Substitutions in a minibinder against a bacterial nucleotidyl transferase domain protein

The binder covers a surface made of a helix rich in aromatic residues, a neighbouring strand, and the short helix and loop that follow it. This surface belongs to a bacterial polymerase nucleotidyl transferase domain-containing protein, and the sequence used may be just one domain of it.

Target: MIMLIEKNKTHLEELCKKYHVQKLELFGSAVTNNFDPANSDLDFLVQFQPLNQGELFAFYFDFLNDLRSLFGLKIDLITLESVNNPHLKIAIAPQRKTLYAA

Starting binder, 90 residues: MKPENRATLAIALRYIRQQPGELSEESAAEIYKLIERRSPSVADELSEEEVKAFVRFISSGRFDELVEEHPELNSDEALLERVLEIVRNN

A model of the two together, with the target as the first chain:
Amino acid sequence: MIMLIEKNKTHLEELCKKYHVQKLELFGSAVTNNFDPANSDLDFLVQFQPLNQGELFAFYFDFLNDLRSLFGLKIDLITLESVNNPHLKIAIAPQRKTLYAA
Amino acid sequence: MKPENRATLAIALRYIRQQPGELSEESAAEIYKLIERRSPSVADELSEEEVKAFVRFISSGRFDELVEEHPELNSDEALLERVLEIVRNN
């Protein structure tokens, strides 16, 4: 799994700069050795730099599409804000890998 | 529905459902504007009122009930189709 990330690291960093990402973390099966490339999503937790709501959605939208294009895989892009949404029941595992920090 | 329109609405659905609580009118208006900019042809398939209803429904407790009552709707595409049916049949 990590080889796919490392292969594309420079482009990933360029996307993070383009969309004003403060921090990007990888979690889920990609870091727990349970990754199945045929059926697994790449799970990212993203924290954007402070933006208004219109800018936030636009950057989320474009970043997600560019991640899909970069990796050619299903992308699950989770914002820091969603961690507090009880209806999503997202369990952010403590096993996370930081891929980018501004 | 055209694939690009469906893709745009699916991303909007994914983003909106992540937001804590109901969206403000200002936030909903900004999301509507972005949908129009990224996929202008959505206007050929959904009225302005239908797109706004789409945004409001997903941010509401009724969407949360839908998800709980229908665990078989386990993809953005399946949820999108069901929400569009609800919005169009109001």
């Amino acid at each position: 799994m990590i080889m796919l990330i490392e292969k594309n690291k420079t482009h990933l960093e360029e996307l993070c700069k383009k969309y004003h990402v403060q921090k990007l973390e990888l979690f889920g099966s990609a870091v727990t050795n349970n990754f199945d490339p045929a059926n697994s999503d790449l799970d990212f937790l993203v924290q954007f730099q402070p933006l208004n709501q219109g800018e936030l959605f636009a950057f989320y939208f474009d970043f997600l599409n560019d991640l899909r294009s970069l990796f050619g895989l299903k992308i699950d892009l989770i914002t820091l804000e969603s961690v507090n949404n009880p209806h999503l029941k997202i369990a952010i595992a403590p096993q996370r890998k930081t891929l980018y920090a501004a | 529905m055209k694939p690009e329109n469906r893709a745009t609405l699916a991303i909007a659905l994914r983003y909106i459902r992540q937001q804590p609580g109901e969206l403000s009118e200002e936030s909903a208006a900004e999301i509507y504007k972005l949908i129009e900019r990224r996929s202008p042809s959505v206007a050929d398939e959904l009225s302005e009122e239908e797109v706004k209803a789409f945004v409001r429904f997903i941010s509401s407790g009724r969407f949360d009930e839908l998800v709980e009552e229908h665990p078989e709707l386990n993809s953005d595409e399946a949820l999108l189709e069901r929400v569009l049916e609800i919005v169009r049949n109001n």

None of these binders has been made or assayed, so all structures and outcomes are computed. Each round alters the baseline, meaning the best binder so far.

Round 1. The substitution is p.Gln18Ser, in the binder's first helix. Gln18 hydrogen-bonds to target Tyr60 and Thr79 and to the backbone of Leu77 and Thr79, and rests against Ser82 and Leu88. The modelled interaction gets weaker, and the baseline stays. Serine keeps only the Ser82 contact, probably being too short to reach the strand. Binder Arg14 trades its bond to the target Ile75 backbone for a salt bridge with Asp76, which evidently does not compensate.

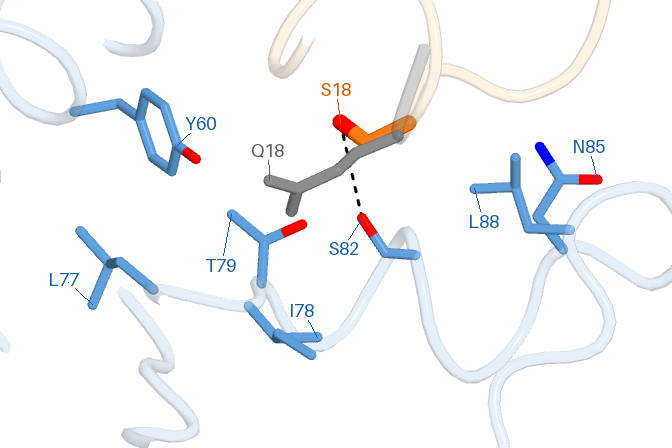
p.Gln18Ser near target Tyr60, Leu77, Thr79 and Ser82, with the old side chain gray, the new one orange and target residues blue. Only one of the repeated predictions is pictured each time, with dashes for its possible hydrogen bonds; only those that persist from model to model count as bonds in the text.

Round 2. p.Leu23Phe changes a binder loop residue that has no steady contact with the target. The variant is a better predicted binder and becomes the baseline. Phe23 lies against target Gln53, which also gains a hydrogen bond from binder Ser27, while binder Arg38 takes over from Leu34 against target Ala58. The larger ring plausibly extends the interface and steadies this edge.

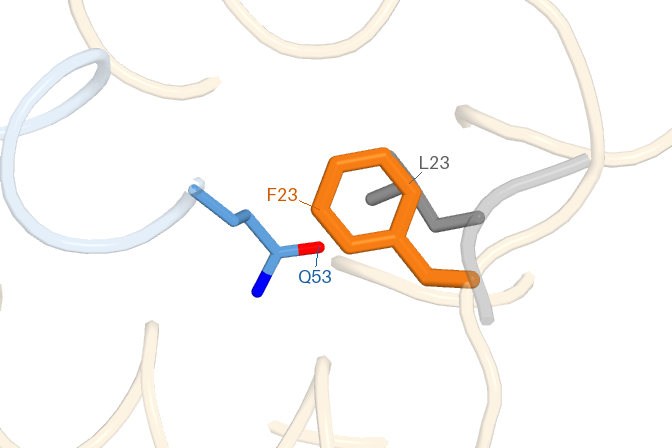
p.Leu23Phe beside target Gln53.

Round 3. p.Ile11Phe and p.Gln19Ile come together. Ile11, in the first helix, sits against target Tyr60, Phe61 and Leu64, while Gln19, in a loop, only grazes Thr79 and Asn85. The pair is predicted to destabilize the complex severely and is dropped. No reliable binding arrangement emerges. A ring may overcrowd the space that isoleucine fills, but the two effects cannot be separated.

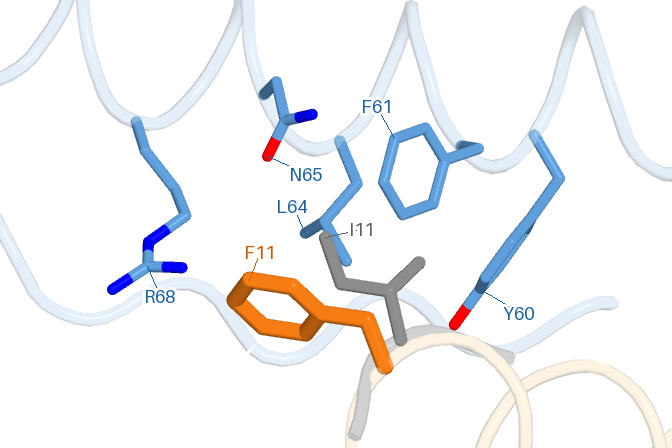
p.Ile11Phe among target Tyr60, Phe61 and Leu64.

Round 4. p.Gln18Glu replaces the amide that bonds to target Tyr60, Thr79 and the strand backbone with a carboxylate. The result is a much poorer predicted binder, so Gln18 stays. Glu18 still bonds to Thr79 and touches Ser82 and Leu88, but the bonds to Tyr60 and the backbone disappear, as does the one from binder Arg14 to target Ile75. Glutamate has glutamine's reach but cannot donate a side-chain hydrogen bond, which this site appears to need.

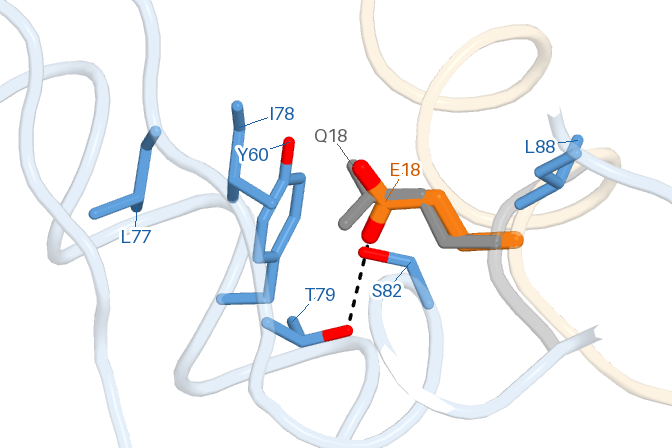
p.Gln18Glu near target Tyr60, Leu77 and Thr79.

Round 5. Early in the first helix, p.Thr8Asp alters a residue that leans on target Phe61. It is predicted to destabilize the complex and is not kept. Asp8 still touches Phe61, and binder Ile11 and Arg38 gain contacts with target Arg68 and Asp62, respectively. These do not explain the loss, though a charge beside an aromatic ring may be costly to strip of water.

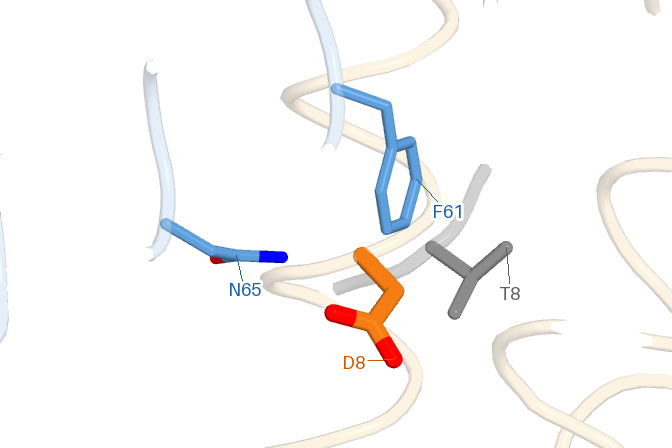
p.Thr8Asp beside target Phe61 and Asn65.

Round 6. p.Gln18Lys puts a long, positively charged side chain in place of the glutamine bonded to target Tyr60, Leu77 and Thr79. The modelled interaction gets far weaker, and the baseline stands. The binder has no dependable placement on the target. Lysine's side chain donates hydrogen bonds but cannot accept them, so all the replacements so far suggest a need for a neutral group that does both at the right distance.

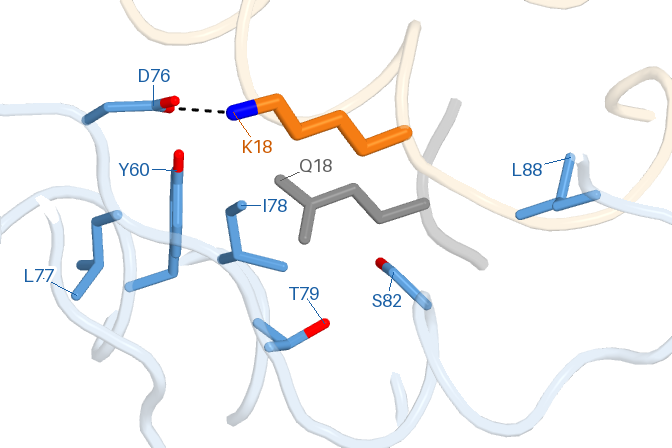
p.Gln18Lys near target Tyr60, Asp76, Leu77 and Thr79.

Round 7. p.Tyr15Phe and p.Leu34Glu are made together. Tyr15, in the first helix, nestles among target Leu56, Phe57 and Tyr60, and Leu34, in the second, touches Gly54 and Phe57. The pair is predicted to stabilize the complex, and both join Phe23 in the baseline. Phe15 keeps the same neighbours, Glu34 lies against Phe57 and Ala58, and binder Gln18 gains a backbone-to-backbone hydrogen bond with target Ser82. Losing the hydroxyl may suit the nonpolar patch, but neither substitution can be credited alone.

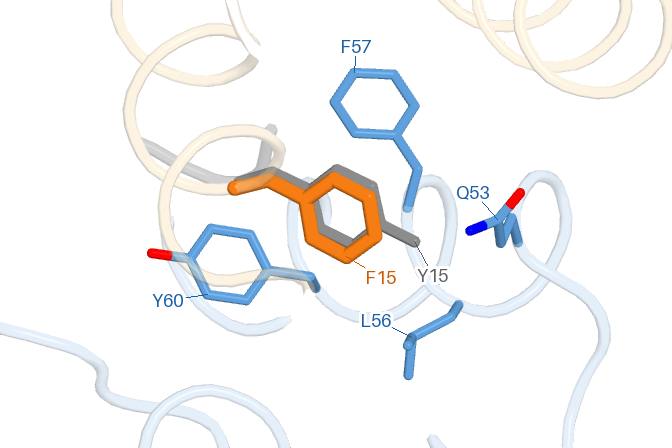
p.Tyr15Phe among target Gln53, Leu56, Phe57 and Tyr60.

Round 8. p.Ile35Thr shortens a second-helix side chain that contacts target Phe57. Predicted binding is essentially unchanged, and Ile35 stays. Threonine hardly reaches the ring, suggesting that this contact contributes little.

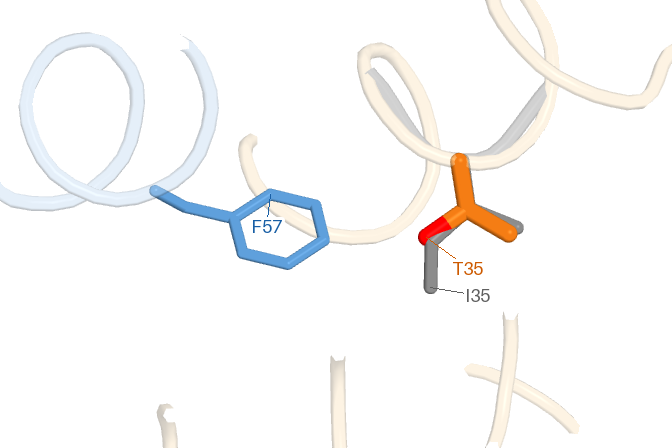
p.Ile35Thr beside target Phe57.

Round 9. In the binder's fifth helix, p.Asp64Asn removes the charge from a residue resting on target His87. The modelled interaction holds about level, leaving the baseline as it is. Asn64 makes the same contact, so the charge seems dispensable.

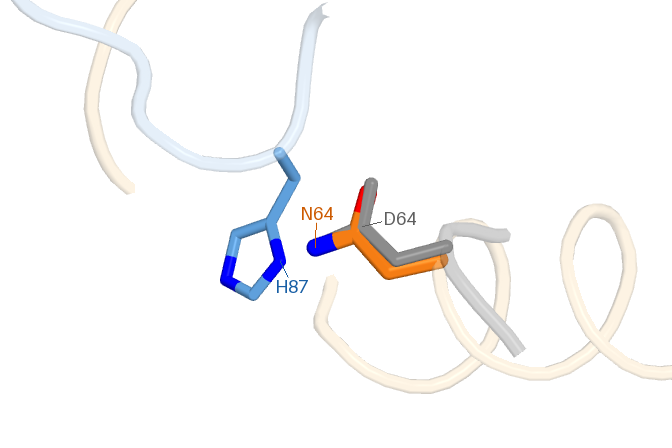
p.Asp64Asn beside target His87.

Round 10. p.Phe15Asp and p.Phe23Met remove the ring set among target Leu56, Phe57 and Tyr60 and the ring lying on Gln53. This variant is a far poorer predicted binder and is discarded. No trustworthy complex is obtained. A carboxylate in the nonpolar patch is the likelier cause, although Met23 may contribute.

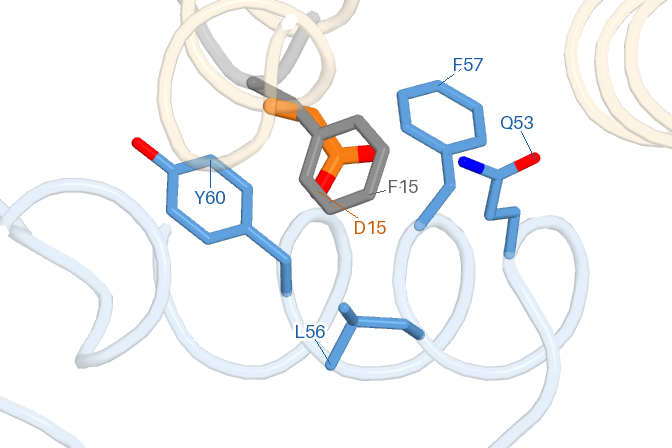
p.Phe15Asp, laid onto the earlier design's pose, with target Gln53, Leu56, Phe57 and Tyr60.

Round 11. p.Arg17Glu is paired with p.Ile35Gln. Arg17, in the first helix, bonds through its backbone to target Asn85, and Ile35 touches Phe57. The modelled interaction gets weaker, and neither is kept. The backbone bond survives, while Gln35 only skims Phe57. Binder Glu34 picks up target Gly54, and binder Arg14 is no longer close to target Arg68. These shifts give no clear cause, and either substitution could be responsible.

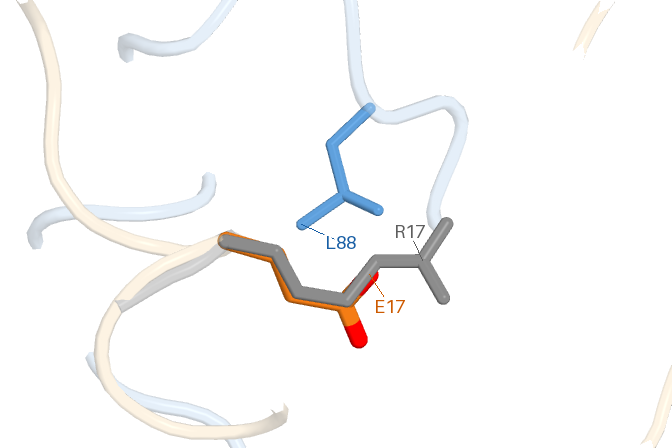
p.Arg17Glu near target Leu88.

Round 12. p.Asp64Ser places a smaller, neutral residue where the binder meets target His87. It is predicted neither to stabilize nor to destabilize the complex appreciably, so Asp64 remains. Serine also touches His87, which appears content with various small polar partners.

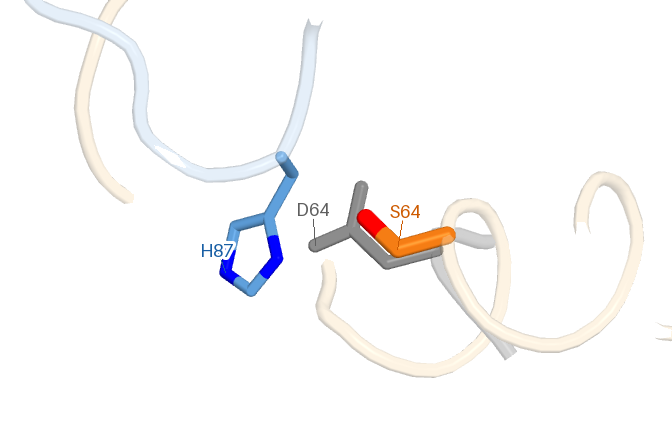
p.Asp64Ser beside target His87.

Round 13. p.Glu68Val changes a fifth-helix binder residue with no lasting target contact. The variant is about as good a predicted binder as the baseline and is not adopted. Valine makes no steady contact either, which probably explains the indifference.

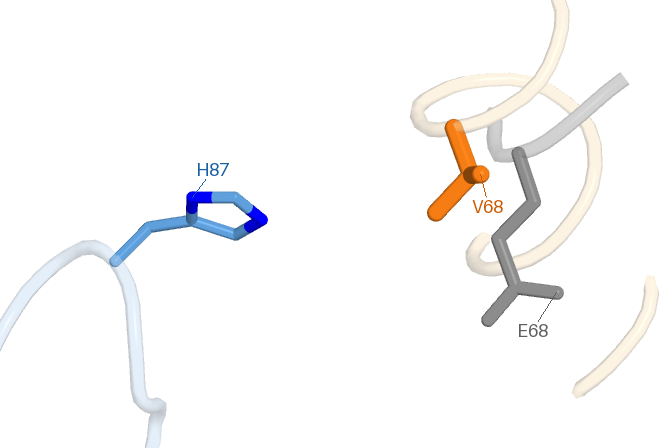
p.Glu68Val, with target His87.

Round 14. p.Ala12Lys enlarges a first-helix residue whose methyl group meets target Phe57. It is predicted to destabilize the complex greatly, and Ala12 is retained. The binder finds no convincing position on the target. Alanine likely lets the helix approach the aromatic surface closely, leaving no room for a long, charged chain.

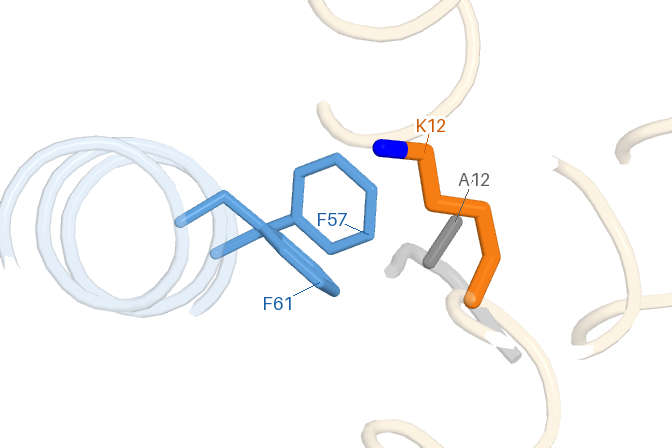
p.Ala12Lys beside target Phe57 and Phe61.

Round 15. p.Arg14Tyr replaces a first-helix residue that bonds to the backbone of target Ile75 but sits near the like charge of target Arg68. The modelled interaction is about as strong as before, and Arg14 stays. Tyr14 instead bonds to target Asp76 and rests on Ile78, apparently an even exchange.

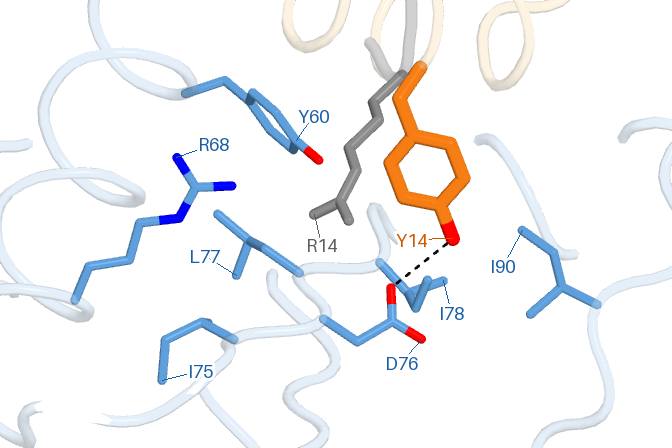
p.Arg14Tyr near target Arg68, Ile75, Asp76 and Ile78.

Round 16. p.Arg17Ile puts a branched, nonpolar side chain on the residue whose backbone bonds to target Asn85. Predicted binding hardly moves, and the baseline is kept. Ile17 only brushes Asn85 and Leu88, so neither the arginine nor that bond seems essential.

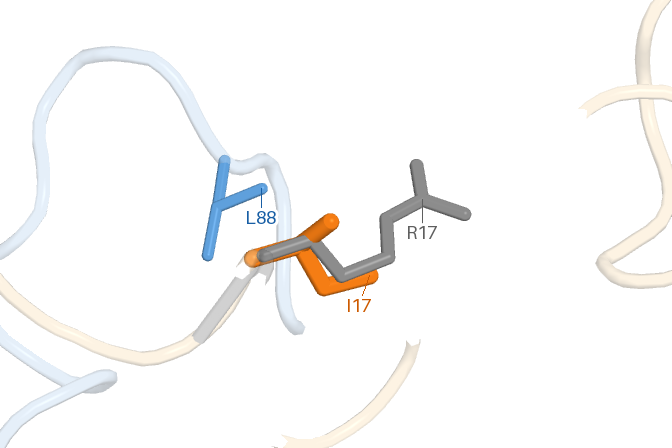
p.Arg17Ile near target Leu88.

Round 17. p.Glu34Gln neutralizes the second-helix residue lying on target Phe57 and Ala58. The variant is a comparable predicted binder, and Glu34 remains. Glutamine keeps both contacts, which suggests that the negative charge is not what drives the gain in round 7.

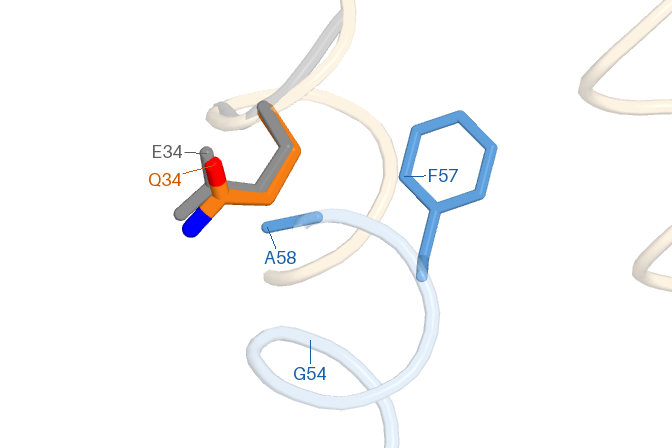
p.Glu34Gln beside target Gly54, Phe57 and Ala58.

The best design is the baseline from round 7, carrying p.Tyr15Phe, p.Leu23Phe and p.Leu34Glu. It is a far better predicted binder than the starting design, and its interface is modelled with confidence.

Final binder: MKPENRATLAIALRFIRQQPGEFSEESAAEIYKEIERRSPSVADELSEEEVKAFVRFISSGRFDELVEEHPELNSDEALLERVLEIVRNN

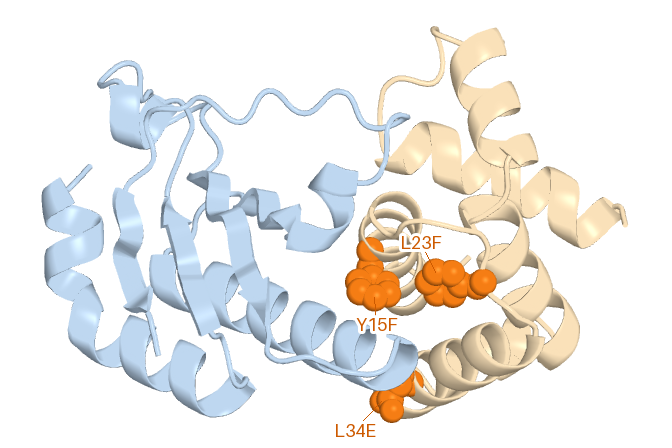
The whole final complex, with the target pale blue, the binder pale orange and the side chains that differ from the start as orange spheres.

The predictions favor a snug, nonpolar face against target Leu56, Phe57, Tyr60, Phe61 and Leu64, supplied by binder Ile11, the small Ala12 and the aromatic Phe15. They also favor glutamine at binder position 18, where a neutral amide reaches target Tyr60, Thr79 and the strand backbone, and phenylalanine at position 23 against target Gln53. Binder Ser27 bonds to that same Gln53, Ile31 touches target Phe57, and Arg38 forms a salt bridge with target Asp62, though none of these three is varied here.

Binder positions 14, 17, 34, 35, 64 and 68 each accept at least one alternative with little predicted change. The predictions argue against shortening or charging position 18, an acid at position 8, and a long, charged residue at position 12. A ring at position 11 and an acid at position 15 also look unfavorable, with less certainty because each is tried only alongside another substitution.